The starting design was a nanobody (VHH) of 120 residues, directed at a toxin from Alphaproteobacteria. How it sat on the toxin was uncertain, since no placement could be predicted with confidence.

Target sequence: MRLTADADHDLANIYVQGVQTFGATQADRYIDDLLRALDRIQDFPKIARLRDDITPAVRAYIFRSHVILYDVEDGDGVVVVRIRHAHEDWLSPVQEIDQR

Starting nanobody: EVQLVESGGGLVQPGGSLRLSCAASGFTLLIYPMHWVRQAPGKGLEWIGRIIGSGATKYAPSLKSLVTISRDNSKNTLYLQMNSLRAEDTATYYCVRKALGASRGRFAHWGQGTTVTVSS

A model of the two together, with the target as the first chain:
């Protein structure tokens, strides 16, 4: 498993915002749990279905208030593309299609 | 790519102090638990300690009065301060990040190591 530069920066921003909002103890715990979710994705690369109704098509794994956007390469390699704050639009198929 | 480069090793006298550095690239150091380990000649690996995002540290009980782990996030660099050095502290010192995935430990990211020799 590898992270893109954008996904690495997304993680850093999640941590910094978490410290500001909830304090360092909670932010540390959230990041630890998020890294464990990445471990689960590496163990089960197809755990989230492929979302080809968005462009580019990616797999979307929901983790608490965030969505881990990742792709599976040949040989079951995982690339984490982005880690975005969850939006209601990710739960609406019609709205996601219109955003293309 | 993930890279870790240790530096600051060398020859020191017993009772001396030394600060080791670990320059990280390809990832944001702050996010990941970072570890120091060492290997004395002809011996197995020994865990020294680790630091997490908040700056909280944990050390091997036998070393906790002798070592301090710190980092500089603006330089993406990890440090190991060692004091009251003894001959048994002669080792190659590595900084280590956990690799993501099912195979913990075996796929950790390691530096090349920096050698500390404590001798009169």
């Amino acid at each position: 498993m590898r992270l893109t530069a954008d996904a690495d920066h997304d993680l850093a921003n999640i941590y910094v915002q978490g410290v500001q909002t909830f304090g360092a103890t909670q932010a540390d715990r959230y990041i630890d749990d998020l890294l464990r979710a990445l471990d689960r994705i590496q163990d089960f690369p197809k755990i989230a279905r492929l979302r080809d109704d968005i462009t580019p098509a990616v797999r979307a794994y929901i983790f608490r208030s965030h969505v881990i956007l990742y792709d599976v390469e040949d040989g079951d390699g995982v690339v984490v593309v982005r880690i975005r704050h969850a939006h209601e639009d990710w739960l609406s198929p019609v709205q996601e299609i219109d955003q293309r | 790519e993930v890279q870790l480069v240790e530096s600051g090793g060398g020859l020191v006298q017993p009772g001396g102090s030394l600060r080791l550095s670990c320059a990280a690239s390809g990832f944001t150091l702050l996010i990941y638990p970072m570890h120091w380990v060492r290997q004395a000649p002809g011996k197995g690996l020994e865990w020294i300690g680790r630091i997490i995002g908040s700056g909280a540290t944990k050390y091997a009980p036998s070393l906790k009065s002798l070592v301090t782990i710190s980092r500089d996030n603006s330089k993406n660099t990890l440090y190991l301060q060692m004091n009251s050095l003894r001959a048994e502290d002669t080792a190659t010192y590595y900084c280590v990040r956990k690799a993501l995935g099912a195979s913990r430990g075996r796929f950790a990211h390691w530096g090349q190591g920096t050698t500390v020799t404590v001798s009169s």

The structures and binding effects here are a prediction model's estimates, plausible perhaps, but never measured. Residues are numbered sequentially along each chain, not by an antibody scheme. Every replacement was made in the nanobody and judged against the parent sequence, meaning the best design up to that point.

With tryptophan in place of Ile31, in CDR1, computed binding went down. The replacement exchanged a compact, branched side chain for a broad aromatic one. Neither version had a dependable position on the toxin, so the loss could not be traced to a contact.

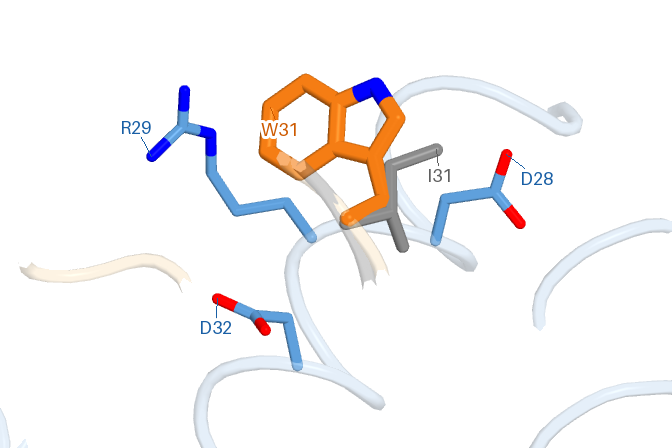
Tryptophan (orange) in place of nanobody Ile31 (gray), with target Asp28, Arg29 and Asp32 in blue and the old binder laid onto the new pose. Here and below, any dashes link polar atoms that lie close in one sampled model; the discussion ignores those that don't recur across predictions.

Alanine in place of Gly101, in CDR3, ranked lower than the parent sequence. Alanine adds a methyl group and narrows the range of backbone angles. Either might have mattered, but both complexes were too uncertain to say.

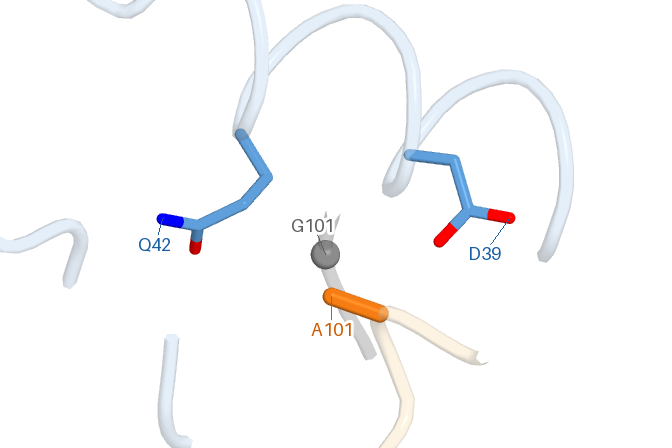
Alanine in place of Gly101, shown with target Asp39 and Gln42.

Phenylalanine in place of Leu30, in CDR1, left predicted binding about unchanged, and leucine was retained. There were still no reliable contacts to compare, although the result suggested that one sizeable hydrophobic side chain could stand in for another here.

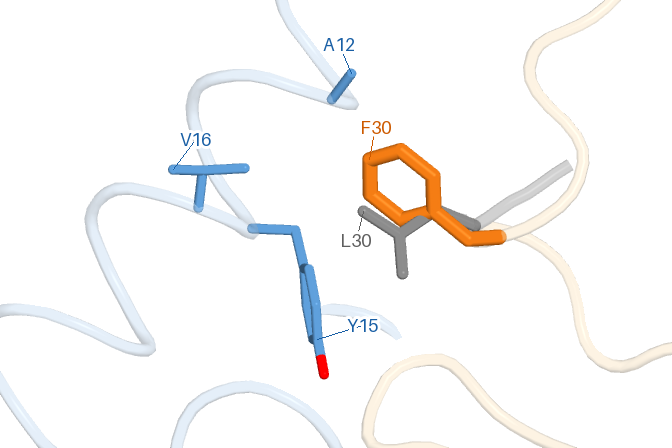
Phenylalanine in place of Leu30, with target Ala12, Tyr15 and Val16.

For valine in place of Leu30, the predicted effect was negative. The binding geometry remained unresolved. Valine is hydrophobic too, but shorter than leucine or phenylalanine, so reach may have counted at this position.

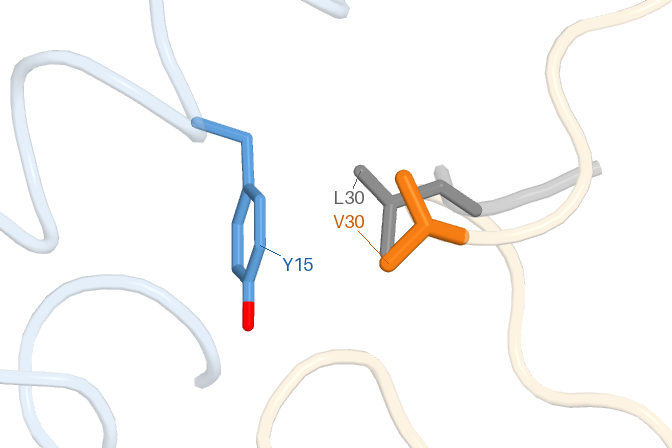
Valine in place of Leu30, shown with target Tyr15.

Leucine in place of Gly53, in CDR2, reduced predicted binding. A bulky side chain where there had been none could have crowded the loop or altered its turn, though no trustworthy complex was available to check this.

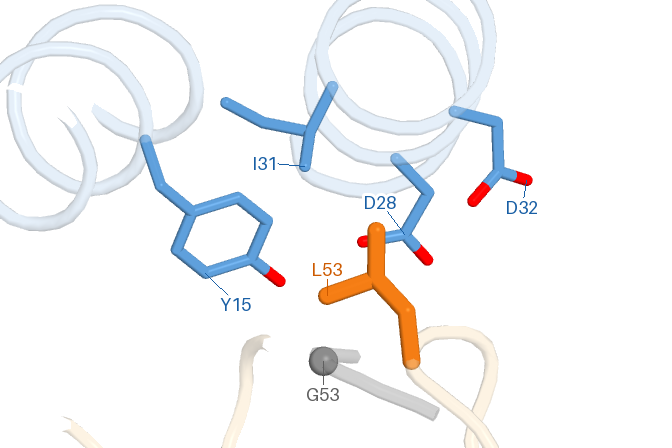
Leucine in place of Gly53, with target Tyr15, Asp28, Ile31 and Asp32.

The design with asparagine in place of Ser54, also in CDR2, ranked lower. Both side chains can form hydrogen bonds, but the amide is larger than the hydroxyl and holds its polar atoms farther out. With neither design convincingly placed, contacts offered no explanation.

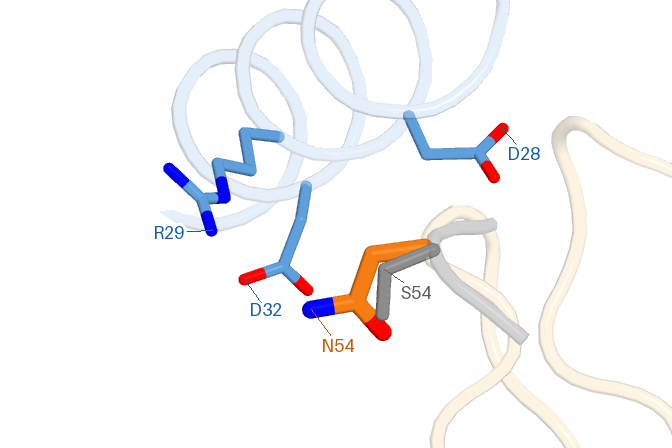
Asparagine in place of Ser54, with target Asp28, Arg29 and Asp32 and the old binder superimposed on the new pose.

Tryptophan in place of Leu100, in CDR3, improved predicted binding. Whereas the leucine version had no settled position, this design sat on the toxin in a well-defined way, with Trp100 lying against target Met1, Leu35, Leu38 and Gln42. That patch is largely hydrophobic, and the wide indole ring probably covered it more fully than leucine could. The design became the parent sequence, and Trp100 was carried forward.

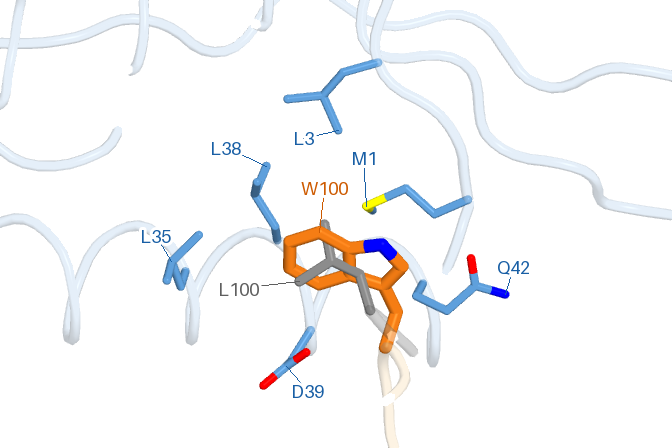
Tryptophan in place of Leu100, with target Met1, Leu3, Leu35, Leu38, Asp39 and Gln42.

With isoleucine in place of Gly53, computed binding went down sharply. In the parent sequence, the backbone of Gly53 formed a hydrogen bond with target Tyr15; after the replacement, the nanobody could no longer be placed reliably. Since leucine had also been unfavorable here, a reasonable inference was that this part of CDR2 approached the toxin too closely to accept a bulky side chain.

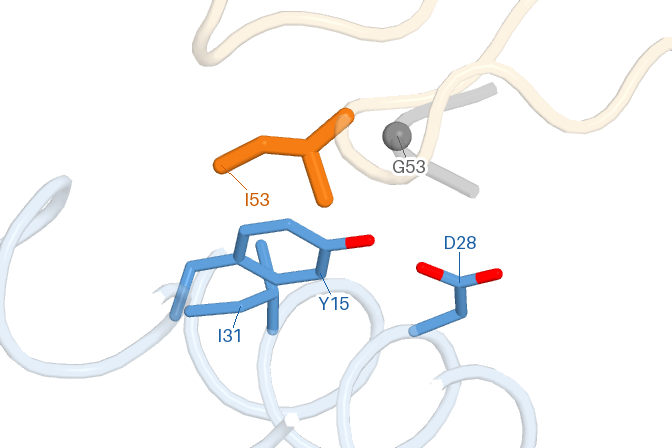
Isoleucine in place of Gly53, shown with target Tyr15, Asp28 and Ile31.

Leucine in place of the nanobody's Ile31 had a strongly negative predicted effect. The isoleucine had rested against target Leu11, Ala12 and the toxin's own Ile31, a hydrophobic group on its helices, while the leucine design lacked a credible binding arrangement. The two side chains are isomers of similar hydrophobicity, which pointed to shape as the cause. Isoleucine branches at the beta carbon, next to the backbone, and leucine branches one carbon farther out.

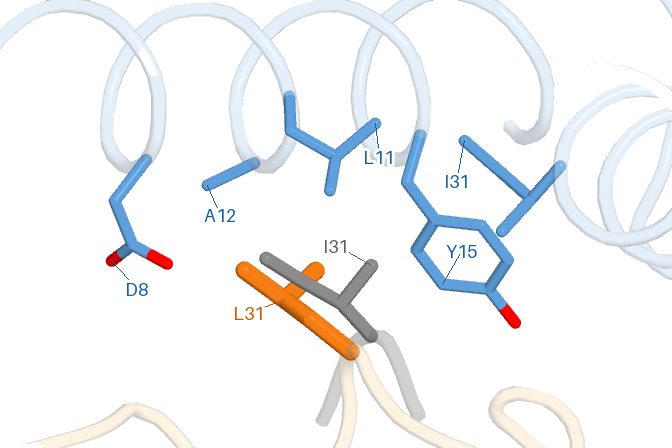
Leucine in place of nanobody Ile31, with target Asp8, Leu11, Ala12, Tyr15 and Ile31.

Predicted binding was greatly reduced by serine in place of Leu30. The leucine had leaned on target Tyr15, and with serine the whole complex became uncertain. A small polar side chain offers little surface to an aromatic ring. Together with the tolerance of phenylalanine and the loss with valine in the starting background, this suggested that position 30 needed both hydrophobic character and length.

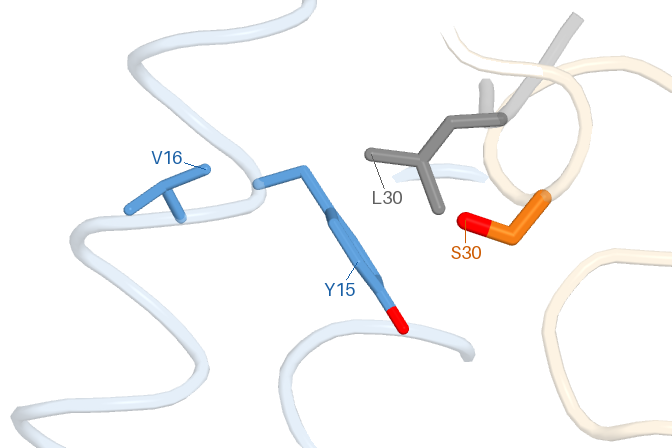
Serine in place of Leu30, shown with target Tyr15 and Val16.

Tyrosine in place of Trp100 ranked far below the parent sequence. The packing against target Met1, Leu35, Leu38 and Gln42 gave way to a prediction with no clear orientation. An aromatic ring alone was apparently insufficient. Tyrosine, like the original leucine, is smaller than tryptophan, and it also brings a hydroxyl to a mostly nonpolar patch.

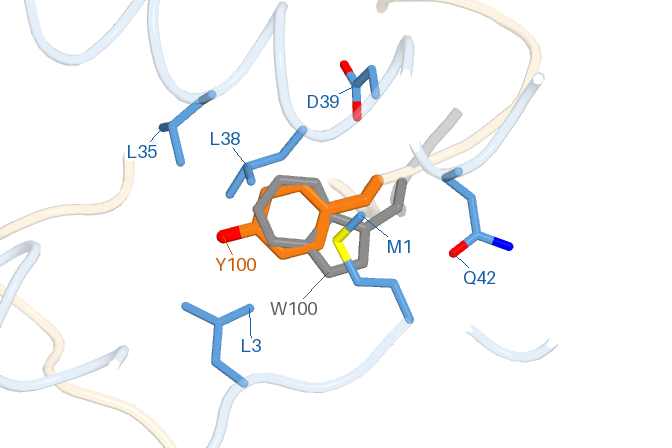
Tyrosine in place of Trp100, with target Met1, Leu3, Leu35, Leu38, Asp39 and Gln42.

Glycine in place of Ala102, in CDR3, lowered computed binding. Ala102 had made a backbone hydrogen bond to target Asp43, and the glycine design yielded no dependable interface. Glycine has the same backbone groups, so that contact did not by itself explain the loss. Added flexibility may have left the loop less ready to adopt its binding shape.

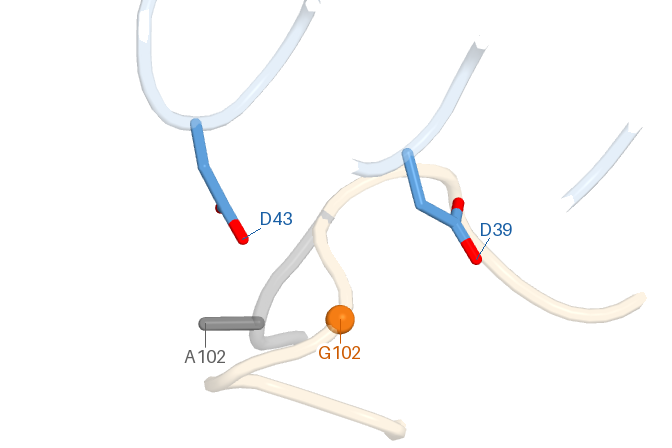
Glycine in place of Ala102, shown with target Asp39 and Asp43.

With valine in place of the nanobody's Ile31, computed binding went up by a wide margin. Isoleucine had touched target Leu11, Ala12 and Ile31; valine kept Leu11 and Ala12 and met Tyr15 instead of Ile31. Valine preserves the beta branch while being one carbon smaller, so it may have let CDR1 settle more comfortably against the helices. That reading also fitted the losses with leucine and tryptophan. This design, carrying Val31 and Trp100, became the parent sequence.

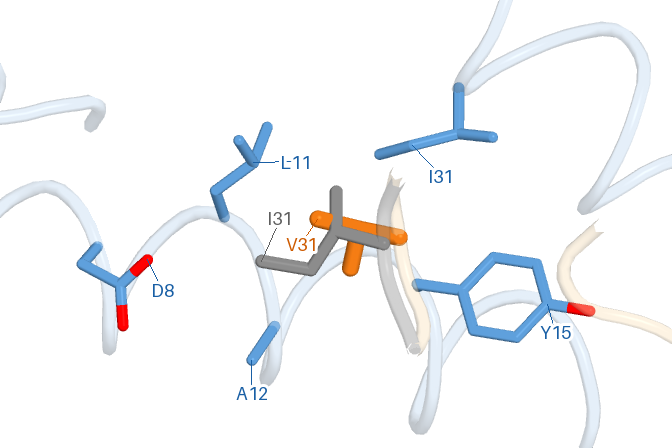
Valine in place of nanobody Ile31, with target Asp8, Leu11, Ala12, Tyr15 and Ile31.

The predicted effect of tyrosine in place of Ile52, in CDR2, was strongly negative. Both residues lay against target Asp28, so the contacts did not account for the difference. The longer, rigid ring may have been harder to accommodate, and keeping the same neighbor was no guarantee of an equally good fit.

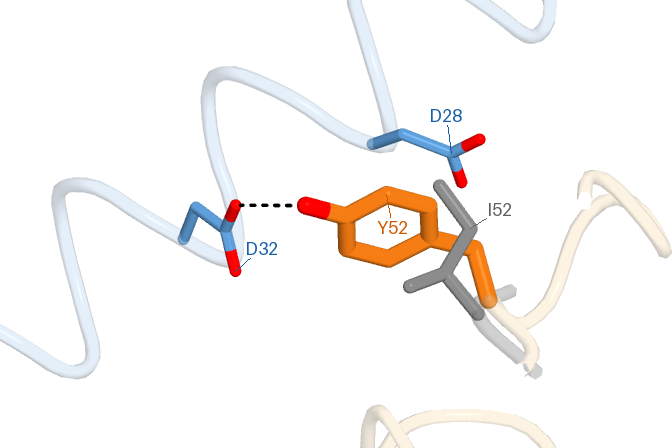
Tyrosine in place of Ile52, shown with target Asp28 and Asp32.

A design with tyrosine in place of Val31 ranked far lower. Valine had fitted against target Leu11, Ala12 and Tyr15, whereas tyrosine left the nanobody's position in doubt. Both large aromatic residues tried here had now been unfavorable, consistent with a tight space better suited to a short, beta-branched side chain.

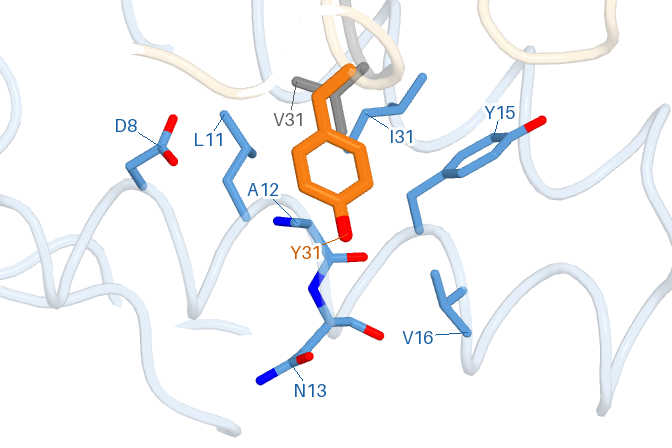
Tyrosine in place of Val31, with the variant laid onto the earlier design's pose and target residues including Leu11, Ala12, Tyr15 and Ile31.

Arginine in place of Lys98, in CDR3, had a positive predicted effect. Lysine had made no consistent contact with the toxin, but arginine formed a salt bridge with target Asp39. The charge was the same, so the gain probably came from the longer reach of arginine and its flat guanidinium group, which pairs well with a carboxylate. Packing also shifted in CDR1, where Val31 gained contact with target Ile31 and lost it with target Tyr15. Arg98 joined Val31 and Trp100 in the parent sequence.

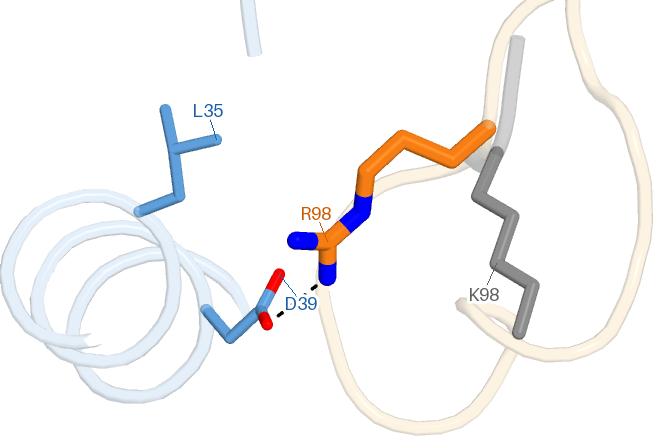
Arginine in place of Lys98, shown with target Leu35 and Asp39.

Valine in place of Ser54 greatly reduced predicted binding. Serine had hydrogen bonded to target Tyr15 and Asp28 through its backbone, and to Asp28 through its hydroxyl as well. Valine kept the backbone bond to Tyr15 and pressed against that residue, but the bonds to Asp28 disappeared. Elsewhere, nanobody Tyr32 lost contact with target Leu35, and nanobody Ile52 with target Asp28. The new hydrophobic contact seemed a poor trade for the polar ones. Given the earlier loss with asparagine, the position probably depended on serine's small size as well as its polarity.

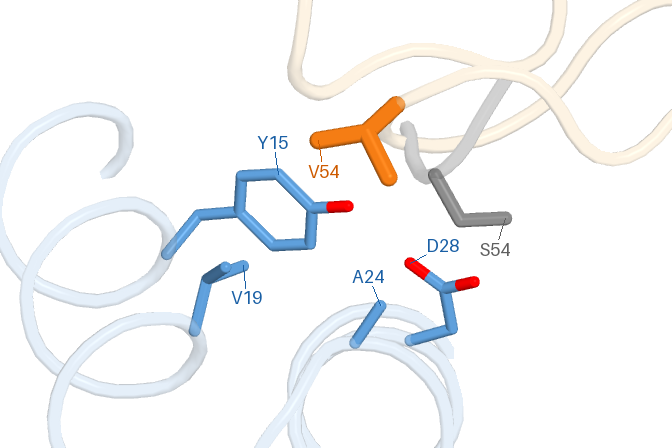
Valine in place of Ser54, with target Tyr15, Val19, Ala24 and Asp28.

With phenylalanine in place of Gly101, computed binding fell steeply. The glycine backbone had formed a hydrogen bond with target Asp39, and no reliable complex emerged once the ring was added. Even alanine had been unfavorable here in the starting background, which suggested either that there was little room for a side chain or that the loop needed a turn best made by glycine.

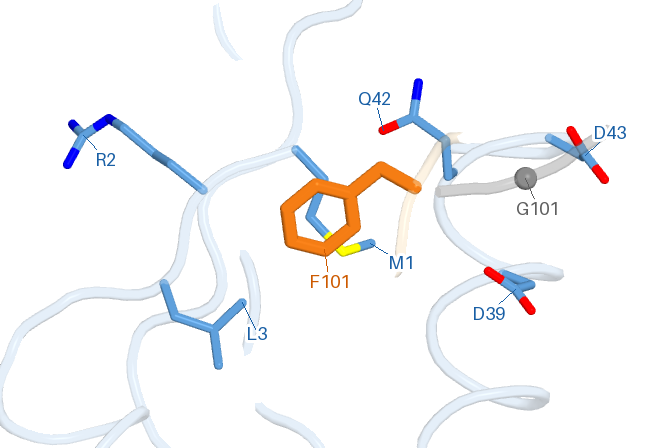
Phenylalanine in place of Gly101, with the variant laid onto the earlier design's pose and target Met1, Arg2, Leu3, Asp39, Gln42 and Asp43.

The best design overall had valine in place of Ile31, arginine in place of Lys98 and tryptophan in place of Leu100. It ranked far higher than the starting design, and its interface was predicted with confidence.

Final nanobody: EVQLVESGGGLVQPGGSLRLSCAASGFTLLVYPMHWVRQAPGKGLEWIGRIIGSGATKYAPSLKSLVTISRDNSKNTLYLQMNSLRAEDTATYYCVRRAWGASRGRFAHWGQGTTVTVSS

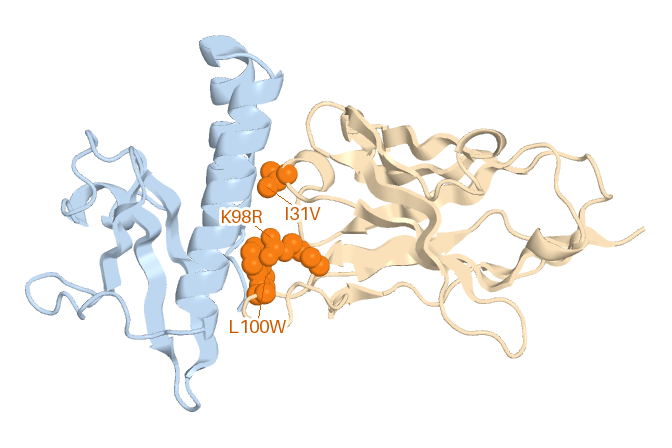
The whole final complex, with the target pale blue, the nanobody pale orange and the side chains that differ from the start as orange spheres.

The predictions favored a binder that covered the hydrophobic parts of this mostly helical site and supplied polar partners to its aspartates. In CDR3, that meant tryptophan at position 100, which in the final complex spread over target Met1, Leu3, Leu35, Leu38 and Gln42, and arginine at 98 to reach target Asp39. Beside them, glycine at 101 and alanine at 102 provided backbone hydrogen bonds to target Asp39 and Asp43, respectively.

In CDR1, the predictions favored a small, beta-branched valine at 31 against target Leu11, Ala12 and Ile31, and a longer hydrophobic residue such as leucine at 30 against target Tyr15. Nanobody Thr28 hydrogen bonded to target Asp8 and touched Ala12, and nanobody Tyr32 rested on target Leu35, though neither position was varied. In CDR2, the preferred residues were isoleucine at 52 against target Asp28, glycine at 53 with its backbone bonded to target Tyr15, and serine at 54 bonding to both.

The replacements to avoid, by these predictions, were added bulk at the glycines 53 and 101, tyrosine at 52, leucine or large aromatic rings at 31, short side chains at 30, smaller substitutes for tryptophan at 100, larger substitutes for serine at 54, and glycine at 102. Close chemical relatives often ranked quite differently, so the modelled interface appeared to depend on the length and branching of each side chain as well as on its charge or hydrophobicity.